Interface edits in a minibinder against a FeoA family protein

The binder covered a surface of its target, a FeoA family protein from Bacillota, made up of an exposed strand edge, a helix on one side of it, and a hydrophobic turn with its adjoining strands on the other. All structures and all changes in binding described here were computed, and none was checked by experiment.

Target sequence: MTLDMAKKGQKIYIKKINDDKIKVQAIRLGIYEGAKIDCALKIPFGPIILSNRMQEIAVGRTLAKKIEIDIIKEGA

Starting binder, 82 residues: PSETAIIEEANRVLRERQLASPRPPGAPRVFMLGVDDSDRLFLVAKVKNAKSKKQRADYQRVLQAAEDFLEIVPQTRARMAQ

In the starting model, a binder strand paired with the target's backbone from Glu56 to Gly60. The binder's first helix lay against target Val24, Gln25 and Arg28, while its second and third helices covered the region from target Leu41 to Ile49. Every edit was made in the binder, and each variant was built on and compared with the baseline, meaning the best design up to that point.

Leu33→Phe/Gly34→His altered the end of the binder strand. Leu33 sat among target Ile22, Gln25, Ala26, Leu29 and Leu63, while Gly34, in the following loop, only grazed the target. The variant was a far poorer predicted binder. It could not be placed on the target with confidence, so no contacts were available to explain the loss or assign it to either edit.

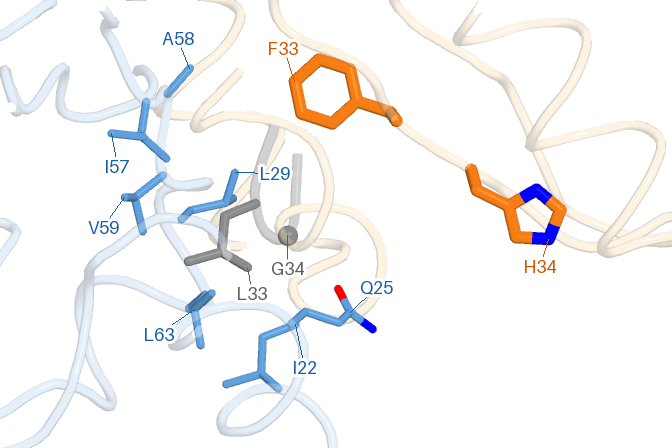
Leu33→Phe/Gly34→His laid onto the baseline pose, with old side chains in gray, new ones in orange, and target residues including Ile22, Leu29 and Leu63 in blue. Throughout, dashed lines are the polar contacts of just the one model drawn; the discussion ignores those that don't recur across predictions.

Ile7→Leu/Arg29→Ile changed a first-helix residue that rested on target Gln25 and a strand residue whose backbone hydrogen-bonded to that of target Glu56. This pair came out far behind in the prediction. The model again gave no reliable arrangement of the complex, leaving the role of each edit unresolved.

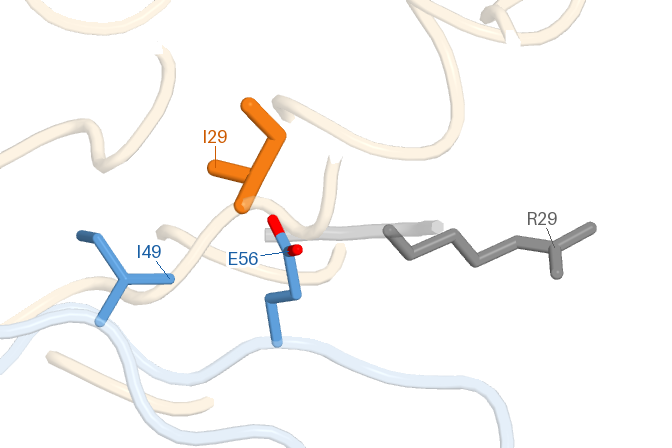
Arg29→Ile superimposed on the baseline pose, near target Ile49 and Glu56.

Phe42→Ala removed a second-helix ring that lay against target Phe45. The edit was computed to be favorable, and the variant became the baseline. Ala42 made only glancing contact with target Phe45 and Gly46. Reduced contact did not itself explain the gain, although a small side chain may have let the helix settle more easily against the target's turn, and alanine generally suits a helix.

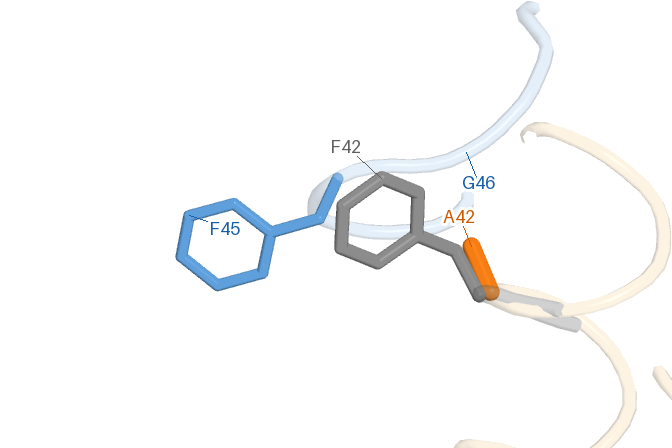
Phe42→Ala beside target Phe45 and Gly46.

Asp39→Gln replaced a second-helix residue that touched target Pro47 and Gly60 and hydrogen-bonded to the backbone of target Arg61. By the model, this variant was less likely to bind. Gln39 kept those interactions and also reached target Gly46, and the binder strand gained contacts with target Met54 and Val59, so the contacts did not account for the result. Possibly a short, negatively charged side chain was better matched to the backbone and positive charge of target Arg61.

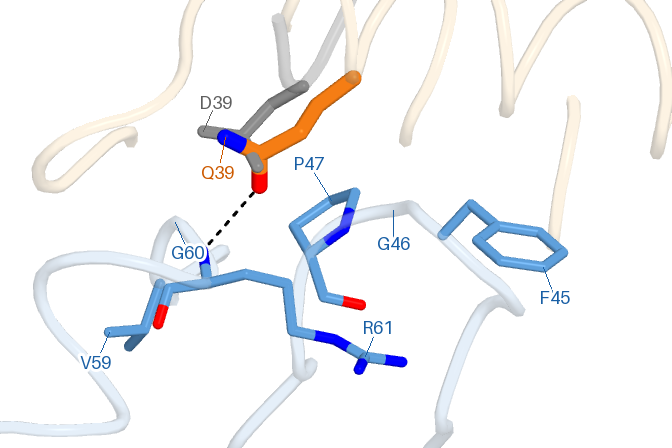
Asp39→Gln with target Gly46, Pro47, Gly60 and Arg61.

Ile7→Asp put a carboxylate where the first helix had leaned on target Gln25. It was predicted to be tolerated, with no clear change, and the baseline was retained. Asp7 scarcely reached that glutamine, and binder Thr4 also lost its contact with it, which suggested that this packing contributed little.

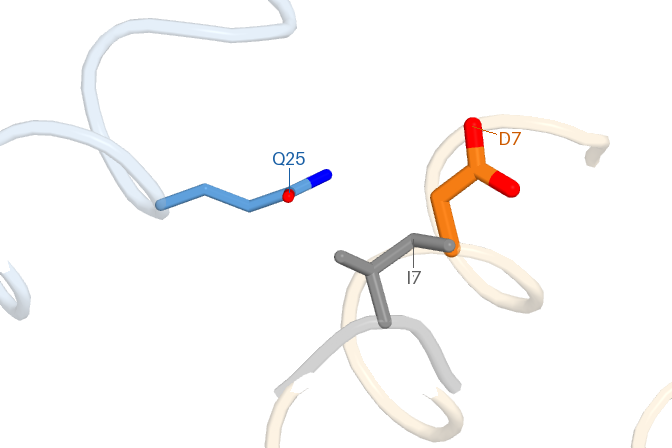
Ile7→Asp next to target Gln25.

One helical turn earlier, Thr4→Lys lengthened a side chain that lay on target Val24 and Gln25. The edit was computed to be unfavorable. Lys4 touched the same residues, so the cost may have been electrostatic, since this target helix already carried positive charges at Lys21 and Arg28.

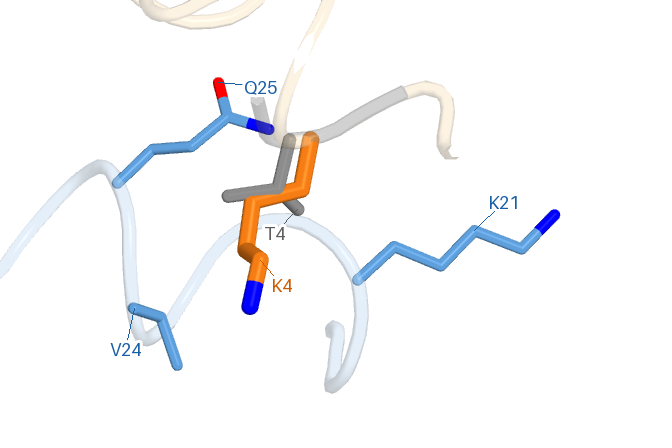
Thr4→Lys facing target Lys21, Val24 and Gln25.

Phe31→Ile/Leu43→Tyr changed two hydrophobic contacts. On the strand, Phe31 met target Leu29 and Gln55, and on the second helix, Leu43 met target Ile43 and Pro47. The result was a poorer predicted binder. Ile31 kept the backbone pairing and its contact with target Leu29 but lost Gln55, and Tyr43 found no stable partner. Binder Leu33 and Lys46 gained contacts with target Ile57 and Phe45, respectively. The lost packing probably outweighed these additions, though neither edit could be singled out.

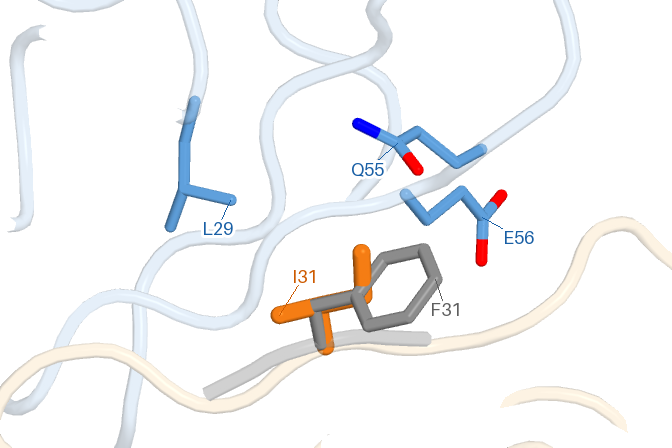
Phe31→Ile with target Leu29, Gln55 and Glu56.

Leu33→Phe was next made alone, enlarging the side chain in the pocket formed by target Ile22, Gln25, Ala26, Leu29 and Leu63. It came out behind in the prediction. Phe33 preserved these contacts and the backbone hydrogen bonds to target Ala58 and Gly60, and it extended to target Ile31 and Val59. The extra contacts may have reflected crowding in a pocket that leucine already filled.

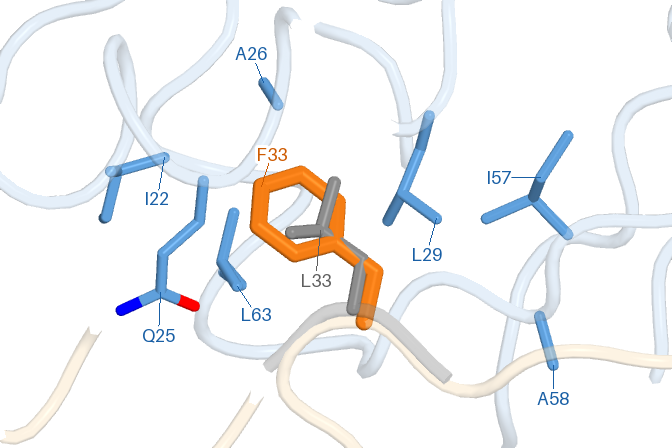
Leu33→Phe among target Ile22, Gln25, Ala26, Leu29 and Leu63.

Arg29→Ile was also made alone, at the strand position whose backbone paired with target Glu56. This variant was a far better predicted binder and became the baseline. Ile29 kept that pairing and added a backbone hydrogen bond to target Met54. Because the new interaction involved the main chain, the likely explanation was that beta-branched isoleucine favored an extended strand and steadied the end of the shared sheet. The earlier variant containing this edit had also carried Leu7 and Phe42, so its effect apparently depended on the rest of the binder.

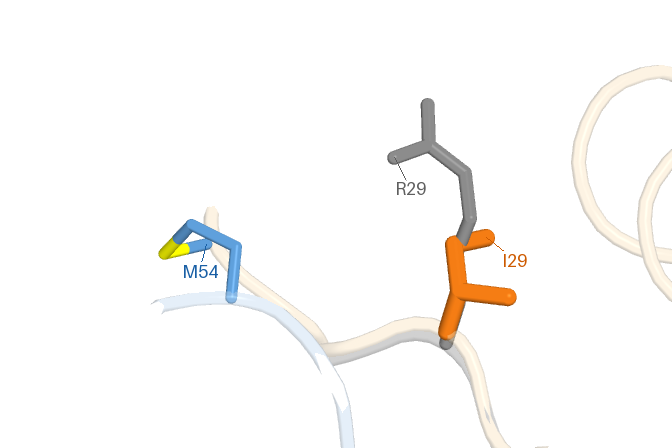
Arg29→Ile beside target Met54.

Ile7→Lys/Glu8→Met changed neighbors on the first helix, where Ile7 touched target Gln25 and Glu8 formed a salt bridge with target Arg28. The pair was predicted to be advantageous, and both edits were carried forward. Lys7 still contacted target Gln25, Met8 lay against target Gln25 and Arg28, and binder Thr4 gained a hydrogen bond to the backbone of target Lys21. Packing along the nonpolar portions of these side chains may have been worth more than an exposed salt bridge, but the two edits were not separated.

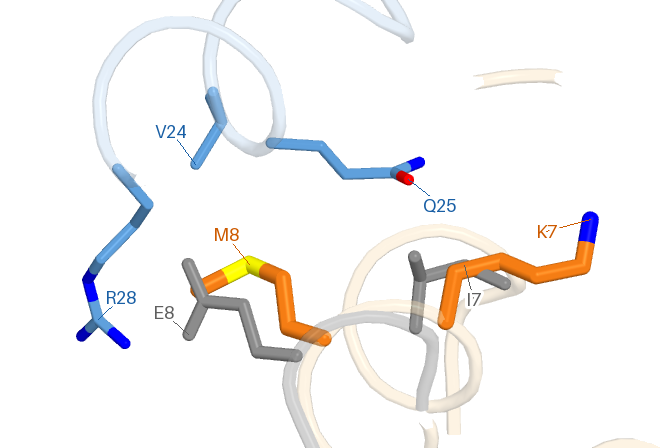
Ile7→Lys/Glu8→Met opposite target Val24, Gln25 and Arg28.

Phe31→Leu exchanged the ring that contacted target Leu29 and Gln55 for an aliphatic group. The prediction was essentially unchanged, and the edit was not kept. Leu31 maintained both contacts and the backbone pairing, while binder Arg15 gained a hydrogen bond to target Gln55. An aromatic ring therefore appeared unnecessary here.

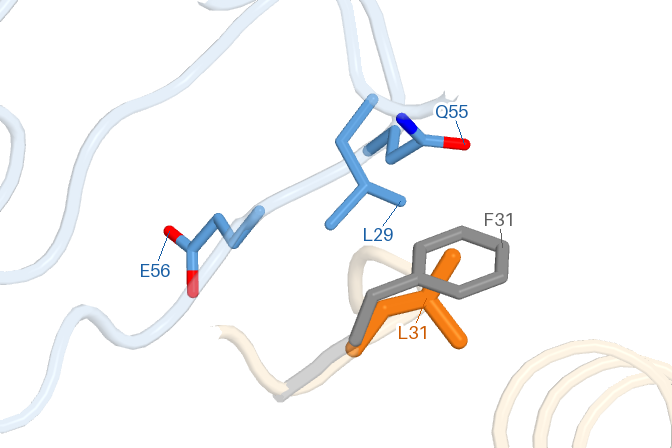
Phe31→Leu near target Leu29, Gln55 and Glu56.

Val30→Thr introduced a hydroxyl at a strand position that, in this baseline, only brushed target Glu56. It was computed to be neutral, and valine stayed. Thr30 made fuller contact with the glutamate. Both residues are beta-branched and similar in size, so they probably supported the strand about equally.

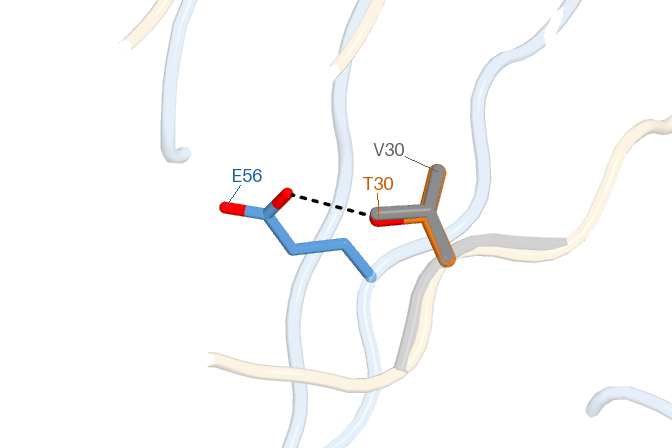
Val30→Thr alongside target Glu56.

Phe31→Tyr added a hydroxyl to the ring lying on target Leu29 and Gln55. The variant came out level in the prediction and did not replace the baseline. Tyr31 reproduced the packing and the backbone hydrogen bonds to target Glu56 and Ala58, suggesting that the site had room for the hydroxyl but little use for it.

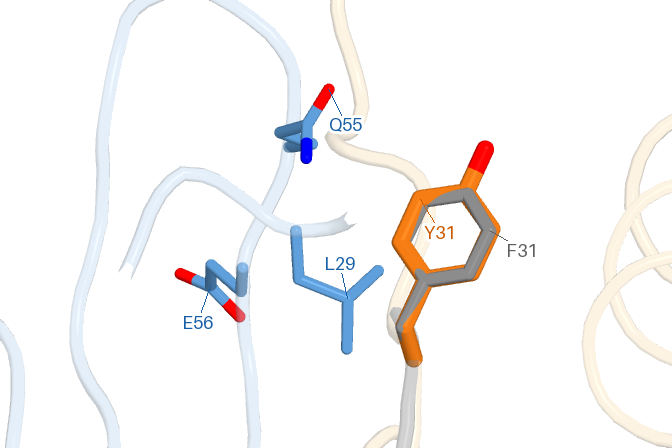
Phe31→Tyr with target Leu29, Gln55 and Glu56.

Lys46→Ala shortened a second-helix side chain that lay across target Ile43 and Pro44. By the model, the variant was more likely to bind, and it became the baseline. Ala46 only skimmed those residues, while binder Ala42 now rested against target Phe45. Removing a long, charged side chain from this hydrophobic turn may have allowed the helix to fit more closely.

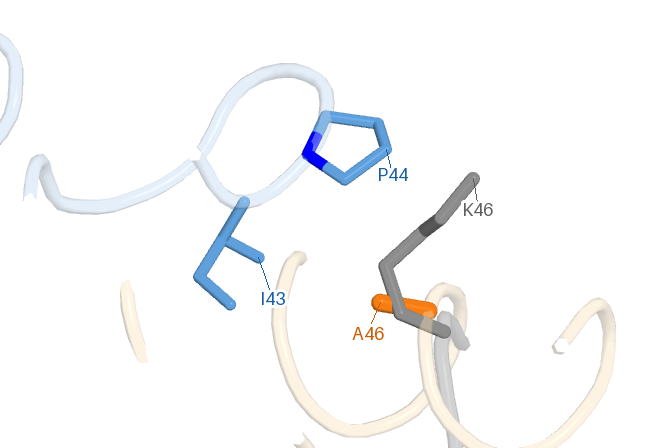
Lys46→Ala over target Ile43 and Pro44.

Gly34→His, this time alone, added a side chain at the loop position that lightly touched target Ile22, Gly60 and Leu63. It was predicted to be tolerated without benefit and was not adopted. His34 hydrogen-bonded to target Thr62 and contacted Leu63, while binder Ala42 lost its packing against target Phe45. These changes may have offset each other.

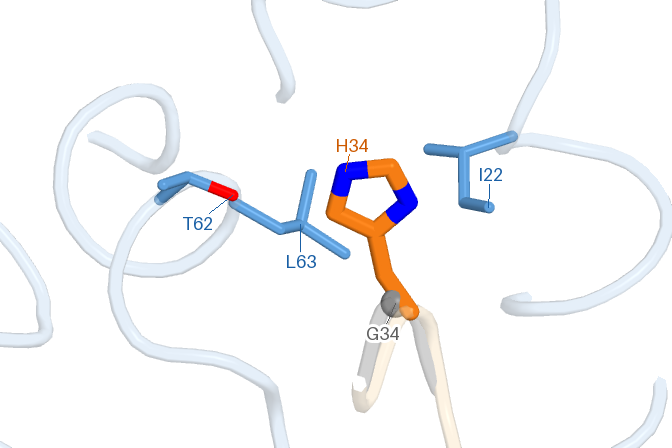
Gly34→His near target Ile22, Thr62 and Leu63.

Thr4→Pro replaced a residue that by now hydrogen-bonded to the backbone of target Lys21 and touched target Val24. The model found binding about as likely as before, and threonine was retained. Pro4 gave up both interactions and lay on target Gln25 instead. Proline is often accommodated in the first turn of a helix and, unlike lysine, adds no charge, which could explain the tolerance.

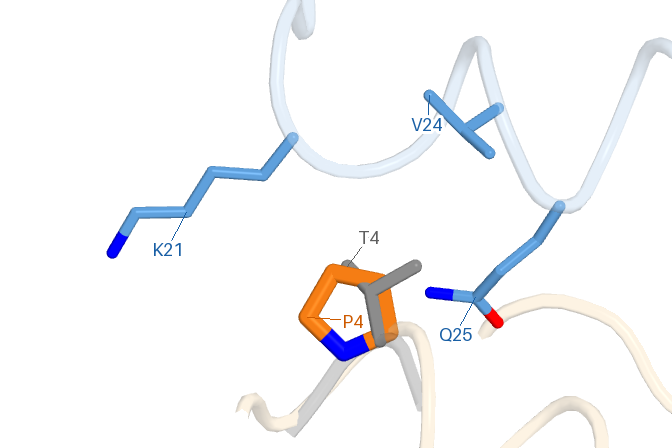
Thr4→Pro opposite target Lys21, Val24 and Gln25.

Leu33→Ile changed the branching of the side chain held between target Ile22, Gln25, Ala26, Leu29 and Leu63. The computed effect was neutral, leaving the baseline in place. Ile33 kept the pocket contacts and backbone bonds and also touched target Val59. Together with the phenylalanine result, this suggested that size mattered more in the pocket than exact shape.

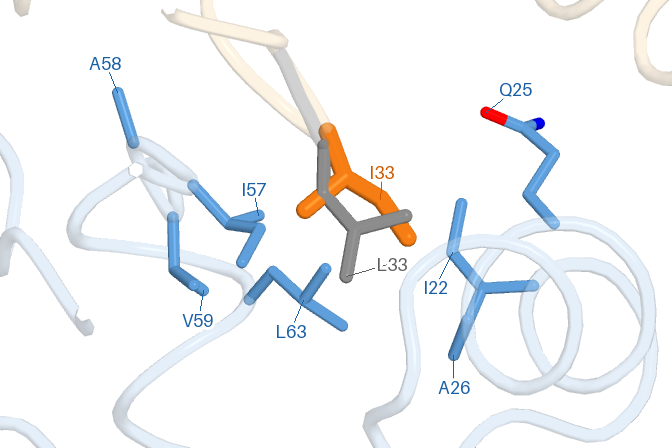
Leu33→Ile surrounded by target Ile22, Gln25, Ala26, Val59 and Leu63.

Tyr59→Asp substituted a short acidic residue for a third-helix ring that rested on target Ile43. The variant was neither ahead nor behind in the prediction and was set aside. Asp59 made only marginal contact with target Leu41 and Ile43. Binder Ala46 gained packing against target Ile43, while binder Ala42 lost it against target Phe45. The ring seemed to be a peripheral part of the interface.

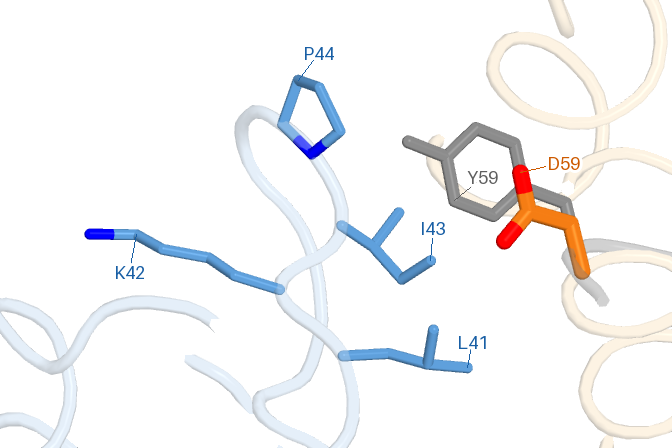
Tyr59→Asp beside target Leu41, Lys42, Ile43 and Pro44.

Asn11→Phe/Ile29→Arg enlarged a first-helix residue that just reached target Leu29, and restored arginine where the backbone of Ile29 paired with target Met54 and Glu56. The combination was predicted to be severely damaging. Phe11 settled against target Leu29, but Arg29 lacked the bond to target Met54, and binder Thr4 and Pro28 lost contact with target Val24 and Gln55, respectively. Given the earlier single edit at position 29, the reversion was the likely main cause, although a cost from Phe11 could not be excluded.

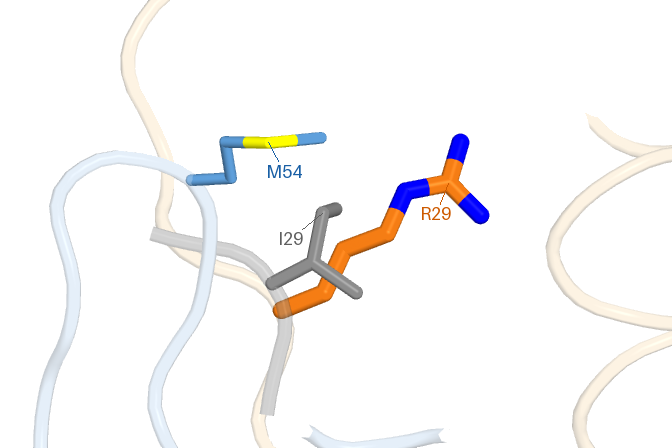
Ile29→Arg next to target Met54.

The best design overall was the baseline established by Lys46→Ala, which carried Ile7→Lys/Glu8→Met/Arg29→Ile/Phe42→Ala/Lys46→Ala. It was a far better predicted binder than the starting design, and its interface was modelled with confidence.

Final binder sequence: PSETAIKMEANRVLRERQLASPRPPGAPIVFMLGVDDSDRLALVAAVKNAKSKKQRADYQRVLQAAEDFLEIVPQTRARMAQ

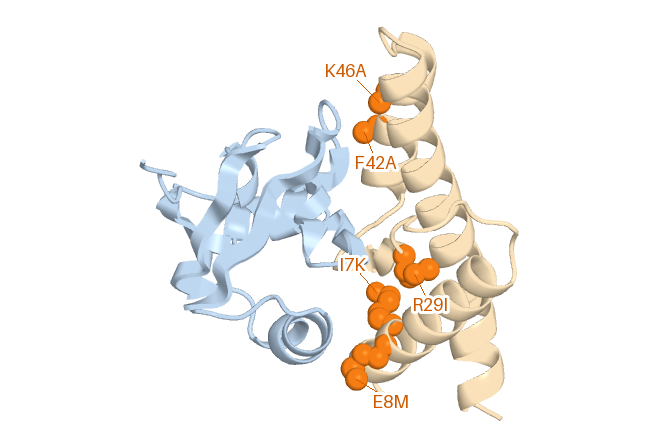
The whole final complex, with the target in pale blue, the binder in pale orange, and side chains that differ from the start as orange spheres.

Against this target, the predictions favored a binder strand paired with the target's backbone at Met54, Glu56, Ala58 and Gly60, through binder positions 29, 31 and 33. Isoleucine, a good strand former, was strongly preferred to arginine at position 29 when edited alone. Position 31 accepted phenylalanine, leucine or tyrosine, each of which reached both target Leu29 and Gln55. Position 33 suited a medium aliphatic residue, leucine or isoleucine, in the pocket beside the target's helix.

On the binder's second helix, the predictions favored aspartate at position 39 and alanine at positions 42 and 46, with Leu43 retained against target Ile43 and Pro47. On the first helix, they favored Lys7 and Met8 as a pair, with a compact, uncharged residue at position 4. Binder positions 30, 34 and 59 were indifferent to the single edits tried. The choices to avoid, by the model, were phenylalanine at 33, lysine at 4, glutamine at 39, bulky residues at 42 and 46, and the pairs Phe31→Ile/Leu43→Tyr and, in the starting design, Ile7→Leu/Arg29→Ile. Additional side-chain contact was not in itself a guide to better predicted binding.